Designing a minibinder against a GTA-gp10 family protein

The most distinctive residue at this site was a methionine in one of the target's loops, with several binder side chains gathered around it. Nearby lay an alanine-rich helix and a strand bearing an aspartate. The target was a GTA-gp10 family protein from Lichenihabitans psoromatis, possibly a single domain of it, and the binder was an 84-residue miniprotein.

Target sequence: MGERQYGVEAIFAGDPVRFDLRPDQASVESLEAAIGSPFAAFTRFRDGLWTISDIRMVLGHAYPDAVLMQGLTRVAAVDAAIVARPAATYAPLAIKILEAFLFGLAADQVRFVEGPAL

Starting binder: SAEEARAVLRANFGGNPEKARTAYRHYRLSPDIVLASLGLSDSEREILVAFFRELREYERAGNNLRELTEEEMREMVERVAASA

Structure prediction before any mutation:
Amino acid sequence: MGERQYGVEAIFAGDPVRFDLRPDQASVESLEAAIGSPFAAFTRFRDGLWTISDIRMVLGHAYPDAVLMQGLTRVAAVDAAIVARPAATYAPLAIKILEAFLFGLAADQVRFVEGPAL
Amino acid sequence: SAEEARAVLRANFGGNPEKARTAYRHYRLSPDIVLASLGLSDSEREILVAFFRELREYERAGNNLRELTEEEMREMVERVAASA
Repeated sequence: MGERQYGVEAIFAGDPVRFDLRPDQASVESLEAAIGSPFAAFTRFRDGLWTISDIRMVLGHAYPDAVLMQGLTRVAAVDAAIVARPAATYAPLAIKILEAFLFGLAADQVRFVEGPAL
Repeated sequence: SAEEARAVLRANFGGNPEKARTAYRHYRLSPDIVLASLGLSDSEREILVAFFRELREYERAGNNLRELTEEEMREMVERVAASA
């Protein structure tokens, strides 16, 4: 039986990136302060009721910190990419990140391929 | 100064091409957001912008940012320092 995966792999800003909402208590508390319940956020996303802030916070909290220069926050880095494209571009990626965090993914579902804009 | 430029770039990137490439790619998408988030002094900002200009010229020359080496990065740092 395959182990569930809690990260999502995507090409983002020209590089392969693994998005993983961090499971430690401080990361969860920060995420919940930003978007409320992750399950409610997932539901909002499925229903098309996301905000730009929701997308920014989900991607920002999931973005890996180790690849960033000193002083550039994950949220700022992600925001730089988000604002460069149509507003809905990254909503499907945010949905998959939340799905992976809430339920886990099968190993063959970890890769995200950017779809058409909504 | 040259010494200041080297110190700033080492503090921000540690000679790590992956950090330099990643920062530049986000900067290229939205320069104002990246620069505003960093909280740099005017001199640190000028040094960083000059370094990003080196990466832009590297890319414009047809080079692949994914293949940026530590040696190439050191050469860019020294060119920024020489013009500081």

Every complex here was a computer model, and every binding outcome was a prediction drawn from those models, with nothing measured.

At the start, the binder's N12, F13, A23, L38 and L48 surrounded that methionine, the target's M69. Binder H26, L29, S30 and I33 lay along the target helix from A77 to A84, while binder R21, R25 and R66 formed salt bridges with the target's D15. Each candidate carried one binder mutation and was compared with the template, meaning the best design up to that point.

1. L38E was predicted to destabilize the complex severely. In the binder's third helix, L38 had rested against the target's M69, G71 and L72, and with glutamate the binder could not be placed reliably. A carboxylate there would probably shed water without gaining a positive partner, a poor trade for leucine's hydrophobic contact.

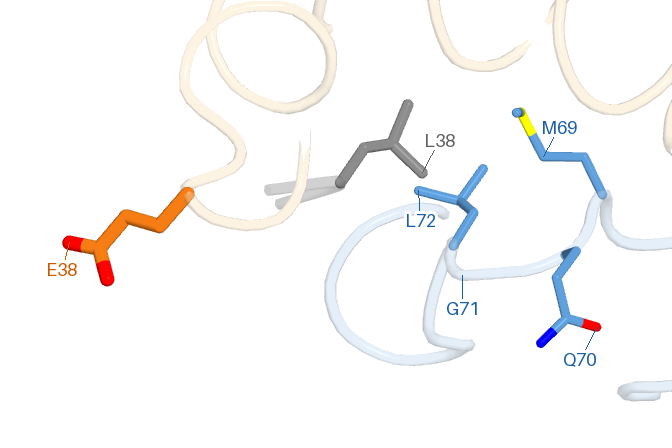
L38E, overlaid on the earlier design's pose, with the old side chain in gray, the new one in orange and target M69, Q70, G71 and L72 in blue. In every panel, a dashed line is a polar contact in that particular model; some don't hold up in repeat predictions, and the text doesn't count them.

2. A23L, in the second helix, brought a large predicted destabilization. The alanine's methyl group had touched the target's M69, whereas the leucine candidate had no dependable binding mode. Since both side chains are nonpolar, the likely problem was a lack of room.

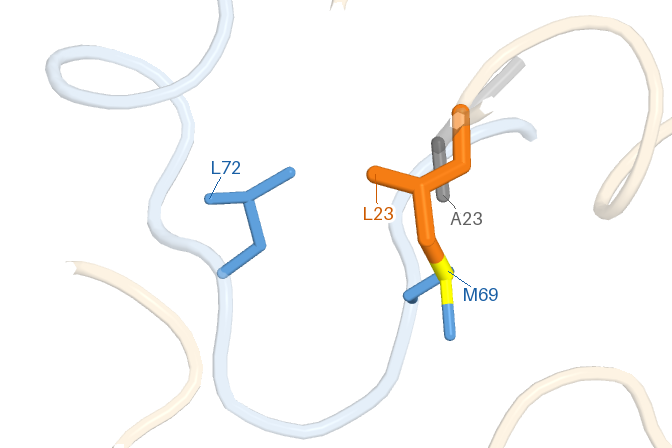
A23L beside target M69 and L72.

3. H26N was predicted to destabilize the complex. The histidine, also in the second helix, had lain against the target's A13 and A77, and the asparagine model was too uncertain to yield contacts. A smaller polar amide presumably covered those methyl groups less well than a ring.

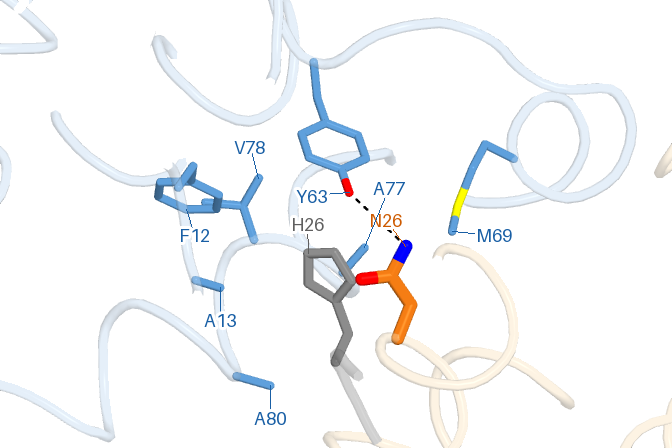
H26N with target F12, A13, Y63, M69, A77, V78 and A80.

4. A11Q left predicted stability about the same. Both alanine and glutamine only grazed the target's Q70 from the binder's first helix, so the longer side chain seemed to find nothing useful to do. The starting design remained the template.

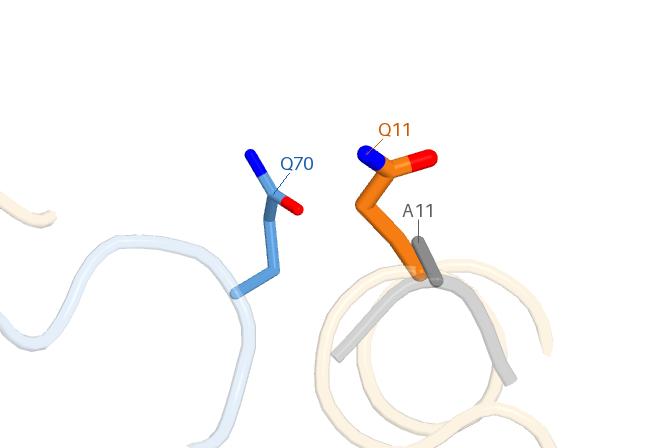
A11Q near target Q70.

5. With L29S, the complex was predicted to be greatly destabilized. L29, in the second helix, had spanned the target's A13, A81 and A84, and no trustworthy arrangement emerged with serine. Alanines offer little reach of their own, so a short, polar replacement probably left a gap.

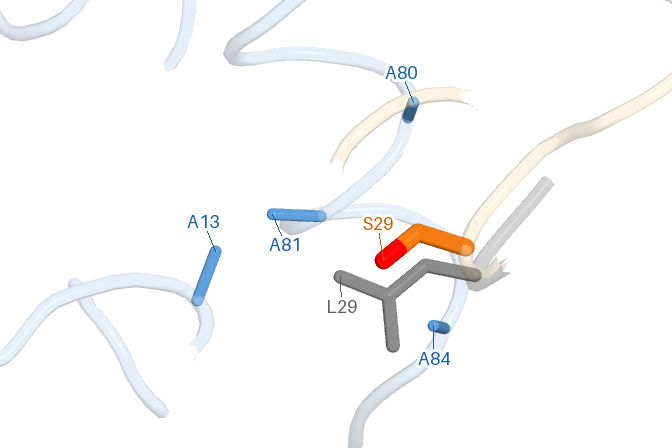
L29S, overlaid on the earlier design's pose, with target A13, A80, A81 and A84.

6. H26A was predicted to destabilize the complex. It removed the ring that had met the target's A13 and A77, and the binder's placement became uncertain. Since alanine and asparagine both fared worse, lost volume seemed a better explanation than polarity alone.

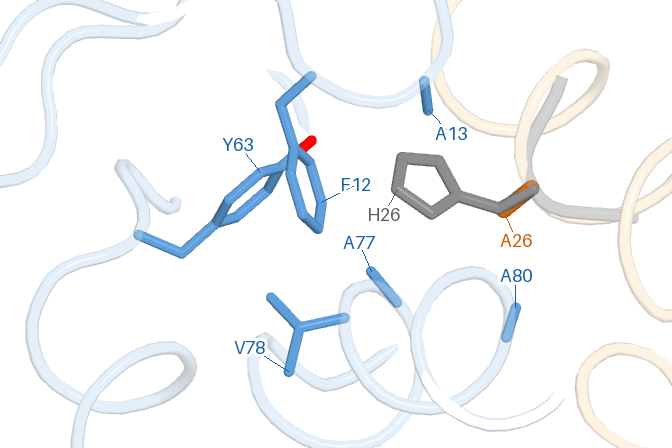
H26A with target F12, A13, Y63, A77, V78 and A80.

7. For S30Y, the prediction was a sharp destabilization. S30, in the loop after the binder's second helix, had nestled against the target's A80 and hydrogen-bonded to its backbone. Tyrosine gave no credible docked structure. Its hydroxyl sits much farther out, so it probably could not keep that bond, and its ring may have crowded the target helix.

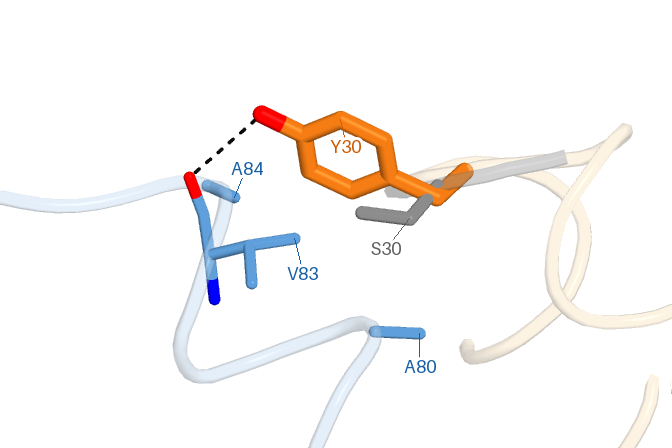
S30Y beside target A80, V83 and A84.

8. H26F was predicted to stabilize the complex. Where histidine had met the target's A13 and A77, phenylalanine kept both and also reached F12, Y63, L68, A80 and A81. A slightly larger, wholly nonpolar ring apparently filled this hydrophobic pocket better, consistent with the losses seen for smaller residues. This candidate became the template.

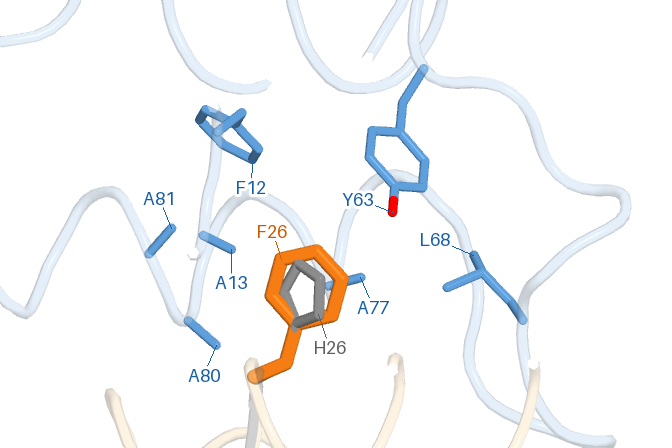
H26F among target F12, A13, Y63, L68, A77, A80 and A81.

9. A23K was predicted to destabilize the complex heavily. The alanine's close fit against the target's M69 gave way to an unreliable model. Lysine and leucine differ in charge but both far exceed alanine in size, which pointed to crowding as the shared cause.

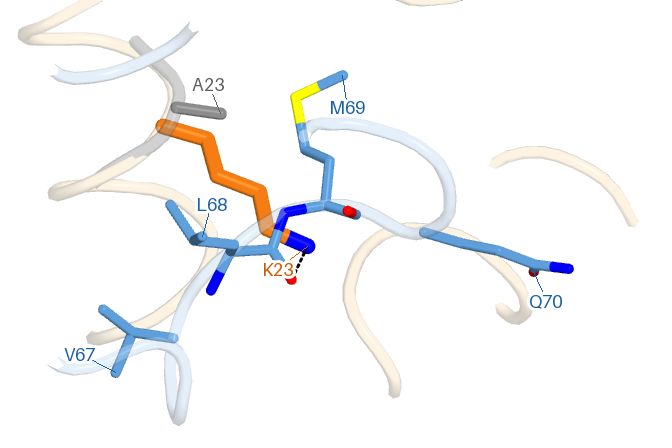
A23K with target V67, L68, M69 and Q70.

10. L29F had a destabilizing predicted effect. Phenylalanine touched the same target residues as leucine, A13, A81 and A84, so the contacts alone did not explain the loss. Taken with the serine result, it suggested that a medium-sized, branched side chain fitted this surface better than either a small residue or a flat ring.

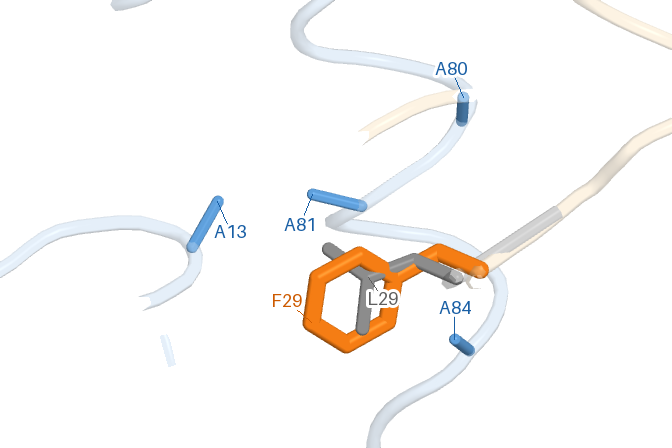
L29F with target A13, A80, A81 and A84.

11. I33D was predicted to destabilize the complex by a wide margin. From the third helix, I33 had leaned on the target's D79, A80 and V83, but with aspartate the binder's position was unresolved. The mutation removed nonpolar surface and put a negative charge near D79, where repulsion was likely.

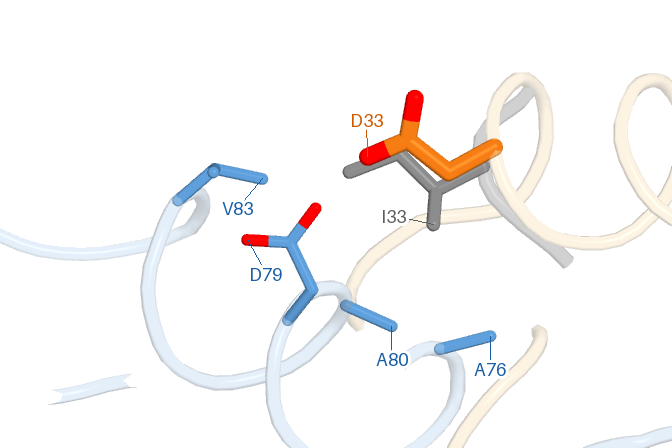
I33D, overlaid on the earlier design's pose, with target A76, D79, A80 and V83.

12. N12L was predicted to stabilize the complex. This first-helix position kept its hydrogen bond to the target's Q70, which ran from backbone to backbone and needed no particular side chain. Yet both it and the binder's L48 lost contact with the target's M69, so the contacts did not account for the gain. Leucine's greater helix propensity may have helped. The mutation joined H26F in the template.

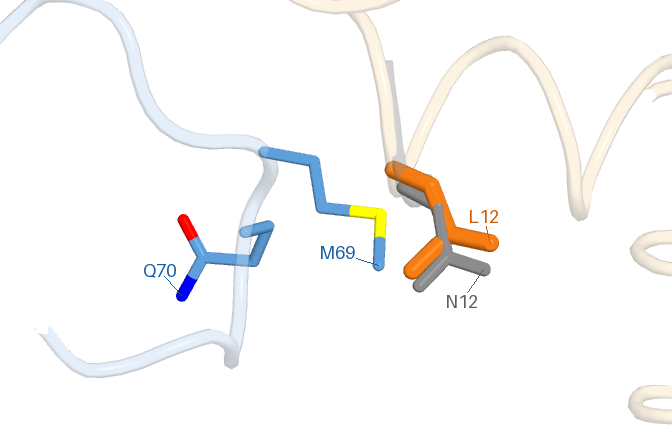
N12L beside target M69 and Q70.

13. V8L made no appreciable difference to predicted stability. Neither valine nor leucine at this first-helix position engaged the target consistently, and the extra carbon was apparently tolerated. The template kept valine.

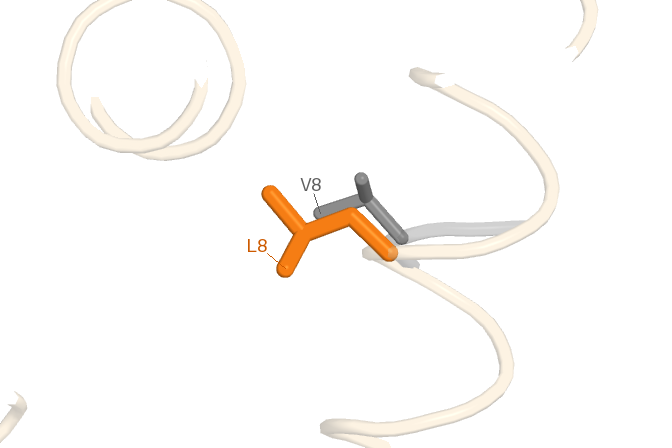
V8L, with no target residue close enough to be drawn.

14. With E18V, the complex was predicted to be stabilized. Valine, in the second helix, touched the target's V67 as glutamate had, and the binder's L12 and L48 regained contact with the target's M69. A nonpolar side chain plausibly suited V67 better than a charged one, and may have let the binder settle closer to that loop. The template now carried H26F, N12L and E18V.

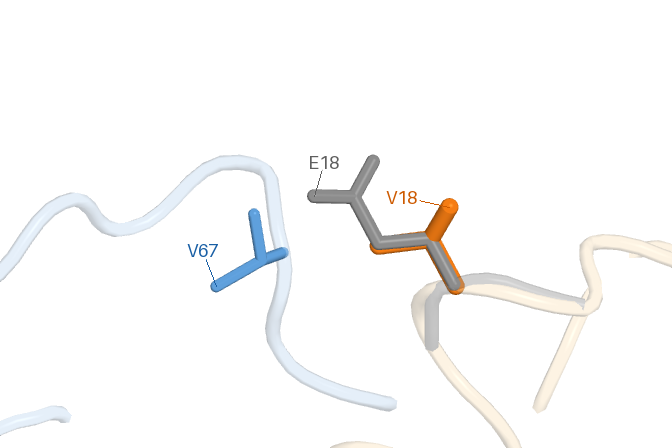
E18V beside target V67.

15. K19H was predicted to destabilize the complex. Like lysine at this second-helix position, histidine contacted the target's V67, L68 and M69, and it added a hydrogen bond to the backbone of A66. However, the binder's L12 and L48 came away from M69. The stiffer ring may have shifted the fit at a cost that the new bond could not repay.

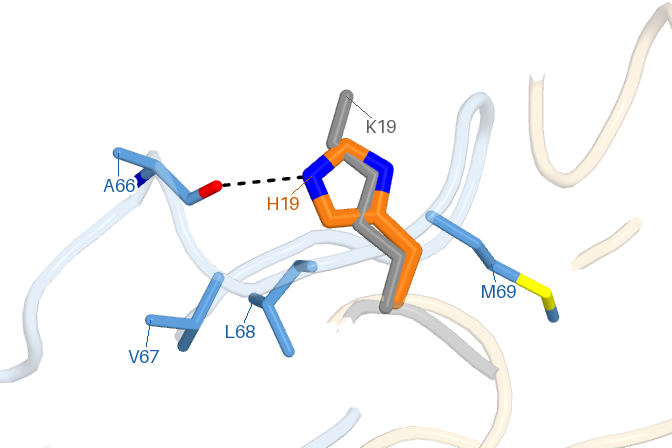
K19H with target A66, V67, L68 and M69.

16. F13T left the complex about as stable as the template in the prediction. F13, in the first helix, had pressed against the target's M69, which threonine only brushed. That contact seemed dispensable, perhaps because other binder residues still enclosed the methionine. Phenylalanine was retained.

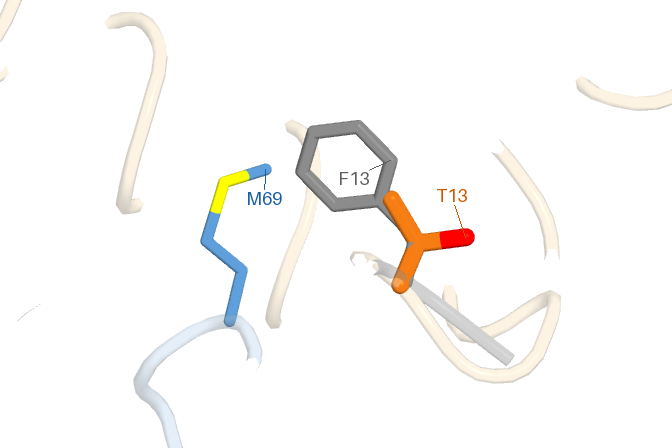
F13T near target M69.

17. A36S was predicted neither to stabilize nor to destabilize the complex noticeably. This third-helix position had no lasting contact with the target as alanine or serine, so the added hydroxyl had no evident partner there. The template stayed as it was.

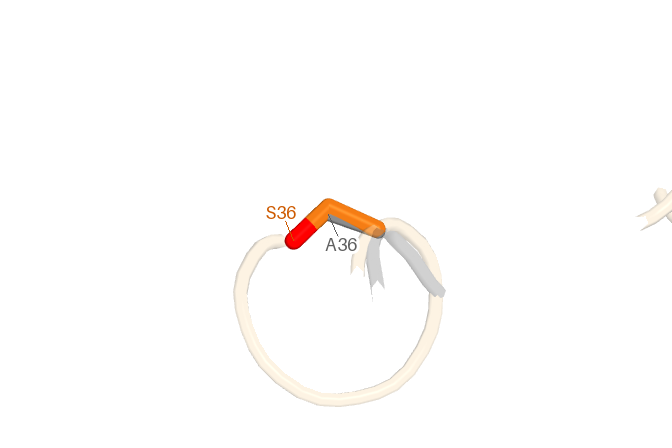
A36S, with no target residue within drawing distance.

18. I33R was roughly neutral for predicted stability. Arginine kept isoleucine's contact with the target's V83, gave up A80, and turned the contact with D79 into a salt bridge. The charge pair apparently offset the lost packing, which supported the idea that aspartate had suffered from its negative charge and short reach. Isoleucine stayed in the template.

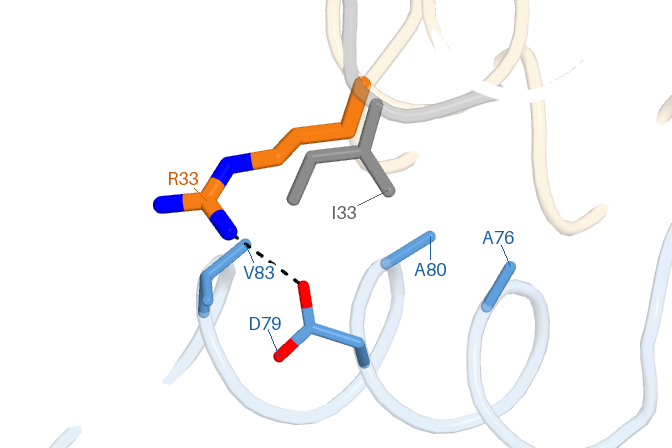
I33R with target A76, D79, A80 and V83.

19. R21A produced essentially no change in predicted stability. The second-helix arginine had formed a salt bridge with the target's D15, while alanine made no regular contact. The binder's R25 and R66 also paired with D15 in the template, which probably made this bridge redundant. The mutation was not carried forward.

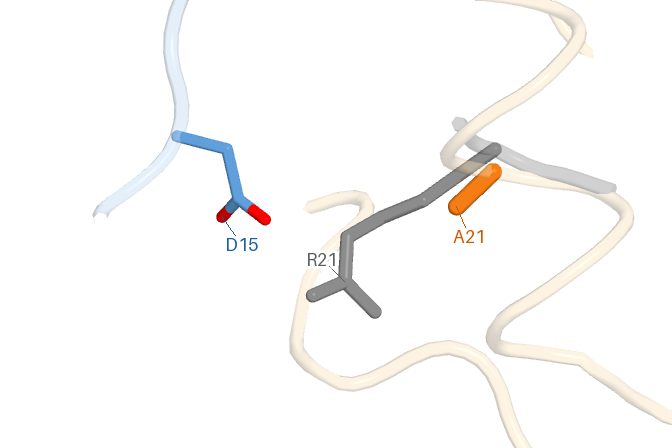
R21A near target D15.

The best design overall was candidate 14, which combined N12L, E18V and H26F. Its complex was predicted to be far more stable than the starting one, and its interface was modelled with confidence.

Final binder: SAEEARAVLRALFGGNPVKARTAYRFYRLSPDIVLASLGLSDSEREILVAFFRELREYERAGNNLRELTEEEMREMVERVAASA

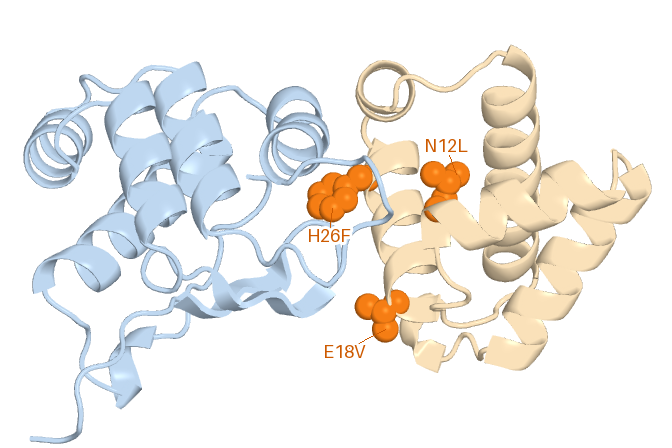
The final complex, with the target in pale blue, the binder in pale orange and the side chains that differ from the start as orange spheres.

For this target, the predictions favored a closely fitted, largely nonpolar face. Binder position 26 did best with phenylalanine, which reached into the pocket lined by the target's F12, Y63, L68 and neighboring alanines. Leucine was preferred at binder position 29, over the alanine patch, and at 38, beside the target's M69 and L72. Along the target's V67 to Q70 loop, the models favored leucine at binder position 12, valine at 18 and lysine over histidine at 19. The tight spots called for small residues: alanine at 23, against the target's M69, and serine at 30, bonded to the backbone of its A80.

Charge was accommodated where the target offered a partner. Binder position 33 accepted either isoleucine or arginine beside the target's D79. Binder R25 and R66 paired with the target's D15, although neither was mutated to test its worth. Positions 8, 11, 13, 21 and 36 each tolerated the replacement tried. The predictions argued against acidic residues at 33 and 38, bulk at 23 and 30, smaller side chains at 26, and either serine or an aromatic ring at 29.